Substitutions in a minibinder against PhnG

The starting design is a 71-residue minibinder modelled with its beta strands lying against PhnG, a subunit of alpha-D-ribose 1-methylphosphonate 5-triphosphate synthase. All structures and binding effects described here are computed, not measured.

Target sequence: MKDISEDHKPRQHWLGLMAKAPTGRVAGLLDKAVTRPAFTWLRAPEVGSTMVRARAGATGGPFNLGEVTVTRCALTLATGEVGYAYIQGRSKTDAEAVAVVDALMQTTAAPTLQTAVLDVLETEQNAKRAARAAKAAATKVDFFTMVRGED

Starting design: DSVYYEEDNLRIEYFPKLKRLVVLTNDGLEVELTGSPEEIERRFARYHPDISLRIYKEGDRYVLEAEEKPQ

Modelled complex:
Amino acid sequence: MKDISEDHKPRQHWLGLMAKAPTGRVAGLLDKAVTRPAFTWLRAPEVGSTMVRARAGATGGPFNLGEVTVTRCALTLATGEVGYAYIQGRSKTDAEAVAVVDALMQTTAAPTLQTAVLDVLETEQNAKRAARAAKAAATKVDFFTMVRGED
Amino acid sequence: DSVYYEEDNLRIEYFPKLKRLVVLTNDGLEVELTGSPEEIERRFARYHPDISLRIYKEGDRYVLEAEEKPQ
Repeated sequence: MKDISEDHKPRQHWLGLMAKAPTGRVAGLLDKAVTRPAFTWLRAPEVGSTMVRARAGATGGPFNLGEVTVTRCALTLATGEVGYAYIQGRSKTDAEAVAVVDALMQTTAAPTLQTAVLDVLETEQNAKRAARAAKAAATKVDFFTMVRGED
Repeated sequence: DSVYYEEDNLRIEYFPKLKRLVVLTNDGLEVELTGSPEEIERRFARYHPDISLRIYKEGDRYVLEAEEKPQ
């Protein structure tokens, strides 16, 4: 049986890059690169909250530990491509921008979006990780090793 | 329009007009399947053997049910 994520790894990668971008960054890069195509909503941007719940001891009932706020949407370009967004936070404009890029990456515009949006985001995120690693190495080399697989 | 199941960091949504199911997480799209509900259920099971998925019509509305299978 094949891994269910294998056919979607490139798409999962670019959606993950955009989900980690600062608020407004994807929309800014997108609008600098292209004029947004016509589209219709399959699910207009909607903010939702999912409670992270925990239990007080073995016999206690669940209680709210905190909230994870997500904004999600789905759209279809006039040409038929479907774009999705599922991002943490409350920004409907960010969710729209992410979904538009996701749809455009399935079109002949993909090389343009790759260079103008995705490669830029990846460079910025790589630089951020390198700066964090340099600080950790300078500050805590004696006592702790940071776990990097879960950031 | 659509029907969905959403639990902590996982969203499974069926769009009847497109005959399309999508699975999303914070890391992006996991799977996108097109077909009839029966075809989607079979294909979903191959991609997510740990989740039981059913899509059916109850009266004139769709129902989506998802349940994590016992380990």

The binder's Phe15, Val22 and Leu24 cover a strand surface that includes the target's Leu42, Ala74, Tyr84 and Tyr86. Beside them, binder Glu6 and Glu13 pair with target Arg72 and Arg43, respectively, while binder Leu29 and Glu32 reach the target's helical His8 and Arg11. Each candidate is compared with the parent sequence, meaning the best design so far.

The first candidate is F15I, in the binder's second strand, where Phe15 rests against the target's Leu42, Ala74 and Tyr84. For binding to the target, the substitution is predicted to be harmful. The variant cannot be placed with confidence. Isoleucine is also hydrophobic, so the ring's shape and reach probably matter.

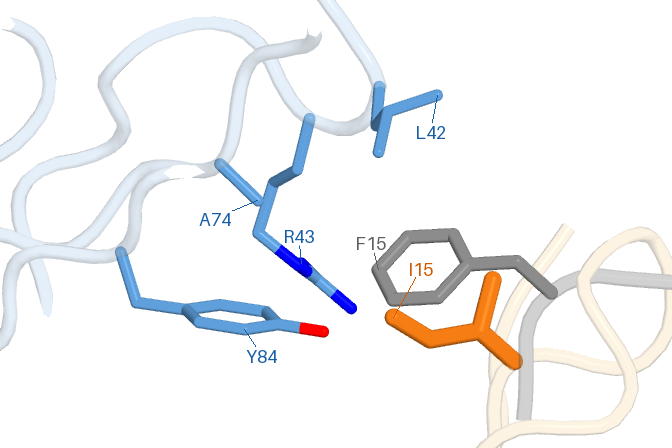
F15I beside target Leu42, Arg43, Ala74 and Tyr84, with the old side chain gray, the new one orange and target residues blue. Dashes in these pictures mark polar contacts in a single prediction; the text goes by what most predictions agree on, which may be fewer bonds.

S2Y replaces a binder loop serine that hydrogen-bonds to target Arg43. The computed binding outcome, relative to the parent sequence, is a loss. No reliable arrangement emerges. Tyrosine keeps a hydroxyl, but may hold it too far out to make the same bond.

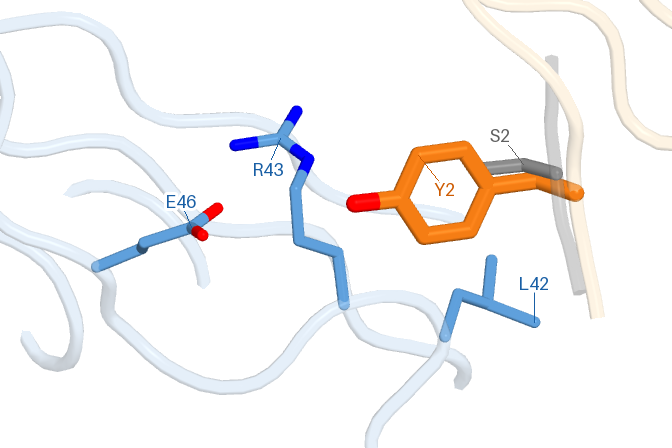
S2Y with target Leu42, Arg43 and Glu46.

E32T alters the binder's fourth strand, where Glu32 forms a salt bridge with target Arg11, a hydrogen bond to Tyr84 and a backbone hydrogen bond with His8. Grafting it onto the parent sequence loosens the predicted grip. The new contacts are uncertain, but a short, neutral threonine cannot supply the salt bridge, which is a likely cost.

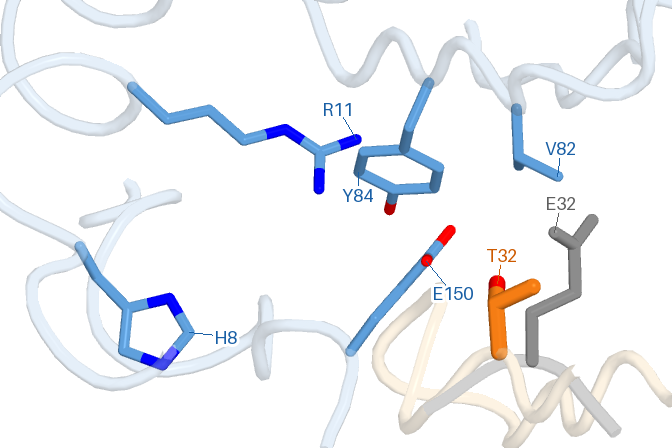
E32T with target His8, Arg11, Val82 and Tyr84.

F15W returns to the binder ring that touches target Leu42, Ala74 and Tyr84. The prediction: a worse binder. The complex has no dependable geometry. With isoleucine and tryptophan both falling short, neither hydrophobicity nor aromaticity seems sufficient, and the indole may be too large.

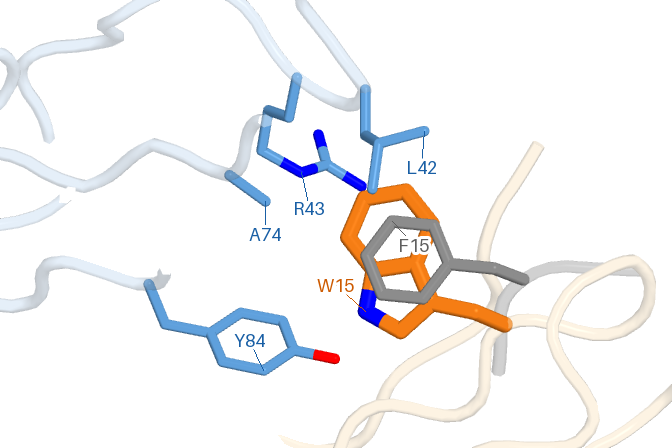
F15W with target Leu42, Arg43, Ala74 and Tyr84.

L29G removes a fourth-strand side chain that lies against the target's His8, Arg11 and Tyr84. Its modelled effect on binding is harmful. Where this candidate sits is unclear. Glycine gives up nonpolar surface and makes a strand more flexible, and either could contribute.

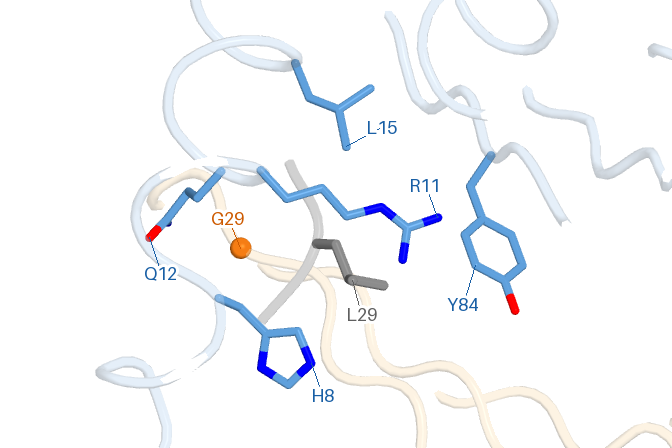
L29G laid onto the earlier design's pose, with target His8, Arg11, Gln12, Leu15 and Tyr84.

F15V puts a small, branched residue where binder Phe15 meets target Leu42, Ala74 and Tyr84. Against the parent sequence, the expected result is a loss of binding. Again no trustworthy placement is found. Valine probably cannot span the patch, and the three replacements together suggest a close fit to phenylalanine's size and flat shape.

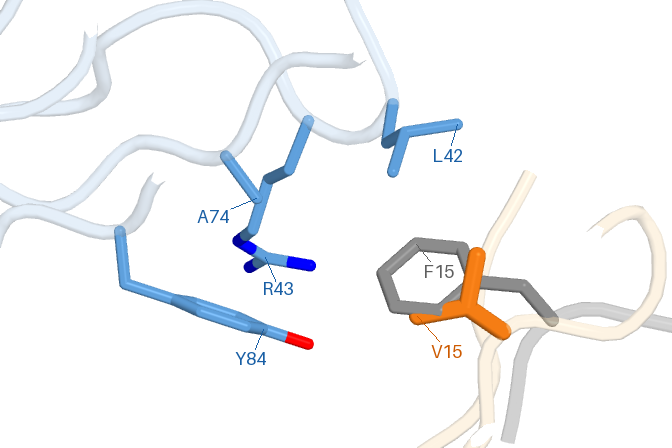
F15V with target Leu42, Arg43, Ala74 and Tyr84.

E13F exchanges a second-strand glutamate that lies along target Arg43 and forms a salt bridge with it. Adding it to the parent sequence weakens the computed hold on the target. The binding geometry is unresolved. An aromatic ring can stack on arginine, but here that apparently does not replace the charge pair.

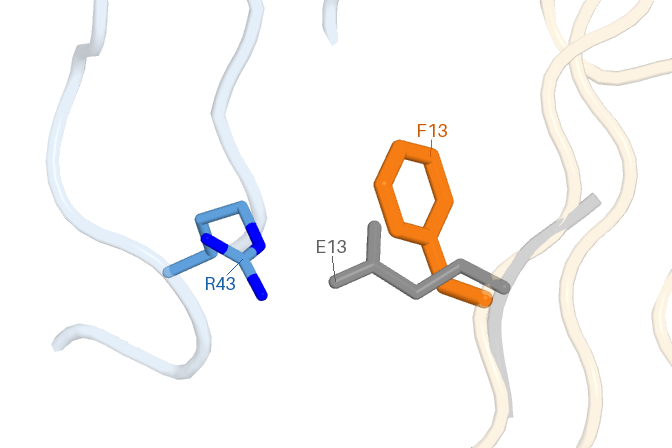
E13F laid onto the earlier design's pose, with target Arg43.

T25D changes a third-strand threonine that only grazes target Tyr86. The prediction: essentially no change in binding. Aspartate grazes the same ring. Elsewhere, binder Asp8 gains a backbone-to-backbone hydrogen bond with target Met51 and a salt bridge with Arg53, and binder Asn9 gains a backbone hydrogen bond to target Thr50. These bring no clear benefit, perhaps because polar groups must give up water to pair. The substitution is not kept.

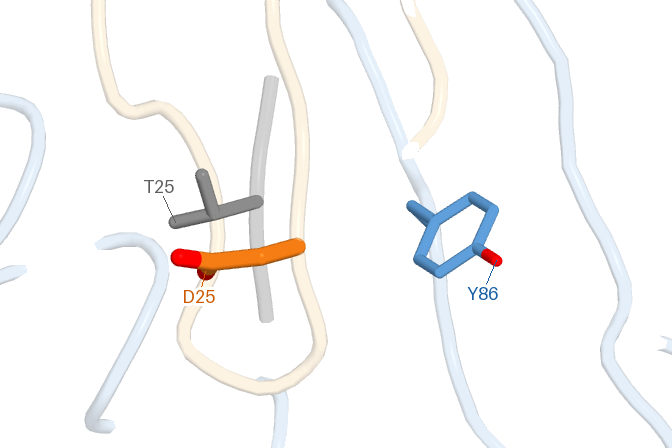
T25D with target Tyr86.

E13D shortens the binder glutamate that pairs with target Arg43, keeping its charge. For binding, this is predicted to be detrimental. The candidate has no well-defined position on the target. Since phenylalanine also loses here, the site seems to need both a negative charge and glutamate's reach.

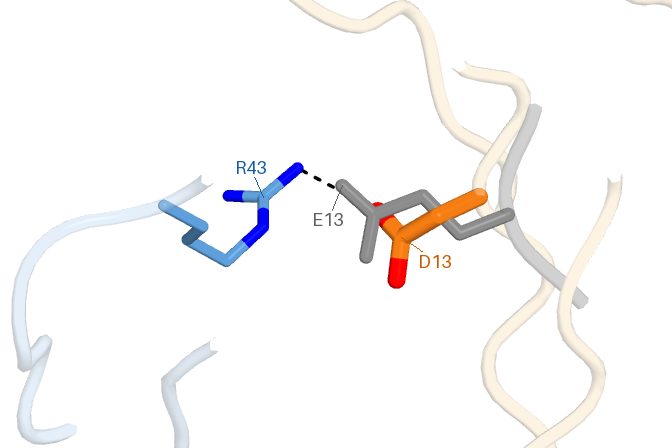
E13D with target Arg43.

N26L replaces a binder loop asparagine in marginal contact with target Ala19 and Tyr86. The modelled binding outcome, compared with the parent sequence, is a gain. Leu26 settles against the target's Tyr86, Ile87 and Gln88, and backbone hydrogen bonds appear between binder Asn9 and target Thr50 and between binder Leu29 and target Gln12. Leucine plausibly extends the nonpolar contact around Tyr86, burying surface that the polar amide hardly used. N26L is carried forward into the parent sequence.

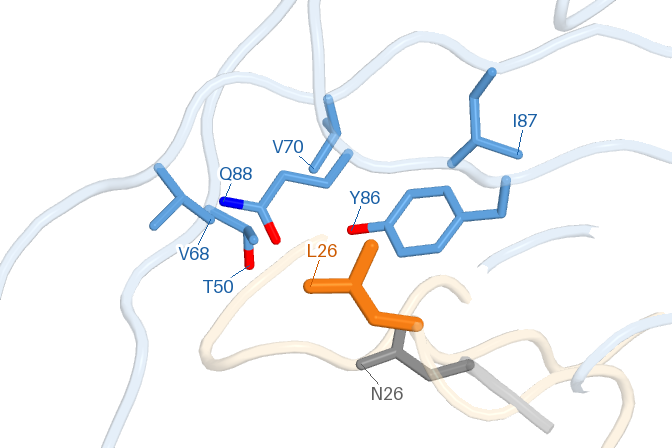
N26L with target Val70, Tyr86, Ile87 and Gln88.

D8Y alters a binder loop aspartate that, in the new parent sequence, leans on target Arg53 and forms a salt bridge with it. Introducing it loosens the predicted grip. Tyr8 touches target Met51 and Arg53, while binder Glu68 picks up a salt bridge to Arg53. These contacts apparently do not make up for the original charge pair, and Asp8 stays.

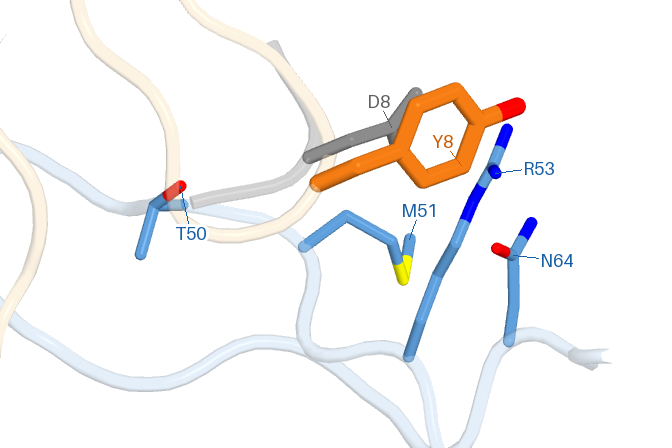
D8Y with target Thr50, Met51, Arg53 and Asn64.

S2R replaces the binder serine that now holds target Arg43 through both backbone and side-chain hydrogen bonds. The computed verdict: a worse binder. Arg2 finds no stable contact with the target. Binder Glu6 gains packing against target Arg72, but binder Leu29 loses its backbone bond to target Gln12. A long, positive side chain is probably a poor neighbour for Arg43 in both size and charge.

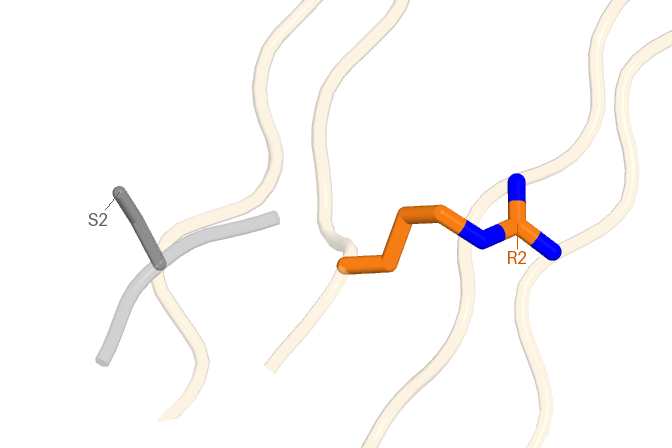
S2R with the old binder laid onto the new pose and no target residue near enough to draw.

L24E puts a charge in the third strand, where binder Leu24 sits against target Tyr84 and Tyr86. For binding to the target, it is predicted to be very harmful. No credible docked arrangement results. The likely reason is that a carboxylate pressed against these rings would shed water at a high cost, while leucine's hydrophobic contact is also lost.

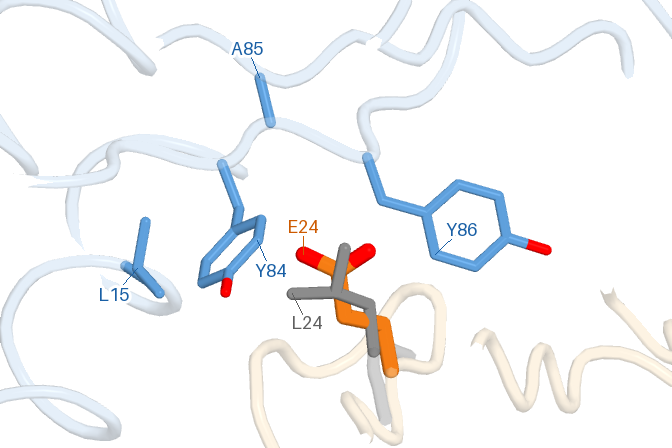
L24E with target Leu15, Tyr84, Ala85 and Tyr86.

E30F changes a fourth-strand glutamate that only brushes target Gln12. With the parent sequence as the comparison, the expected outcome is a gain in binding. Phe30 nestles among the target's His8, Arg11, Gln12, Leu15 and Tyr84 and makes a backbone hydrogen bond with Gln12. Binder Asp8 also gains a backbone-to-backbone bond with target Met51. In exchange, binder Asn9, Leu26 and Leu29 lose their contacts with target Thr50, Gln88 and Arg11, respectively. The ring probably fills space between the target's helix and Tyr84 well enough to outweigh those losses. E30F joins N26L in the parent sequence.

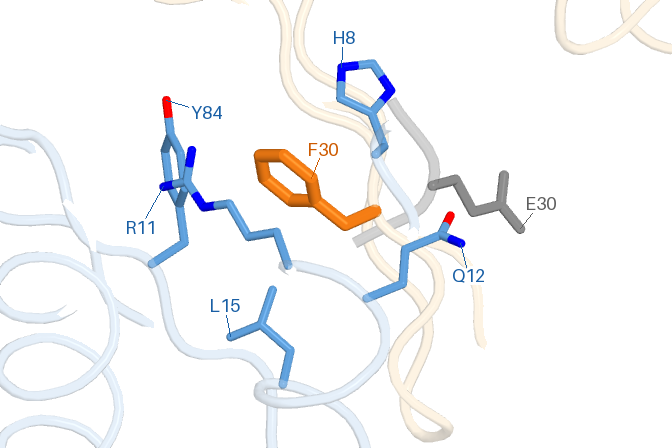
E30F with target His8, Arg11, Gln12, Leu15 and Tyr84.

S2W places tryptophan where binder Ser2 hydrogen-bonds to target Arg43. Grafted onto the parent sequence, it greatly loosens the modelled grip. Trp2 rests on Arg43 without the hydrogen bonds, and binder Tyr4 loses its own contact with that arginine. Tyrosine, arginine and tryptophan all lose here, which suggests that the position suits a small hydrogen-bonding residue.

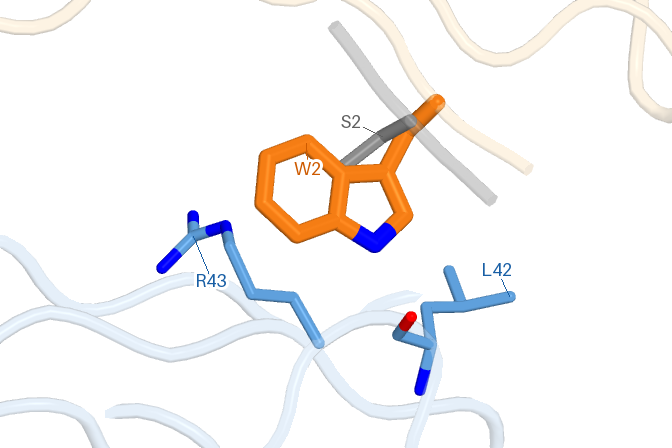
S2W with target Leu42 and Arg43.

E68R reverses the charge of a residue in the binder's sixth strand that has no persistent target contact in the parent sequence. The prediction: a better binder. Arg68 has no persistent contact either, so the contacts do not explain the result. An effect on overall charge or on the binder's own fold is possible. E68R is kept.

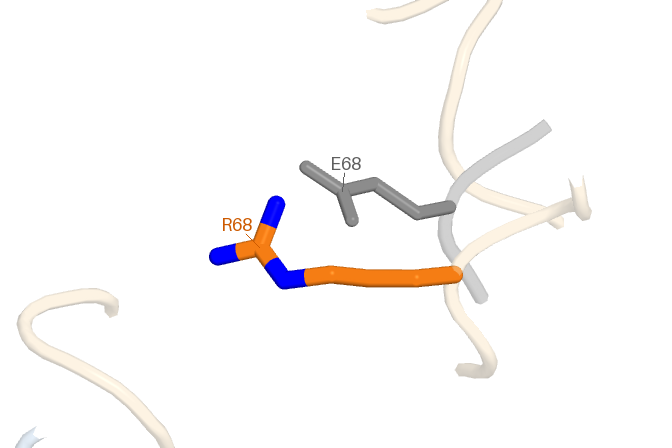
E68R, with no target residue near enough to draw.

The best design overall is N26L+E30F+E68R. It is predicted to bind far better than the starting design, and its interface is modelled with confidence.

Final design: DSVYYEEDNLRIEYFPKLKRLVVLTLDGLFVELTGSPEEIERRFARYHPDISLRIYKEGDRYVLEAERKPQ

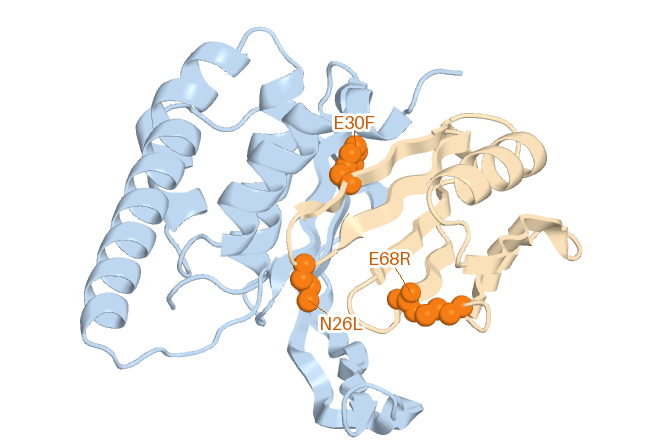
The whole final complex, with the target pale blue, the binder pale orange and the side chains of N26L+E30F+E68R as orange spheres.

Against this target, the predictions favor a hydrophobic centre over its Tyr84 and Tyr86. On the binder, that means Phe15 by target Leu42 and Ala74, Leu24 across both tyrosines, Leu26 by target Val70, Tyr86 and Ile87, and Phe30 between Tyr84 and the target's helix. Leucine is also preferred to glycine at binder position 29, although that comparison precedes E30F and Leu29 is not among the final contacts.

Around this centre, the predictions favor polar partners for the target's arginines: binder Ser2 and Glu13 for Arg43, binder Asp8 near Arg53, and binder Glu32 for Arg11. Binder Glu6 pairs with target Arg72, though no candidate tests it. The changes to avoid, on this computed evidence, are bulk at position 2, a smaller or larger hydrophobe at 15, shortening Glu13, trading the acids at 8, 13 or 32 for neutral residues, and a negative charge at 24.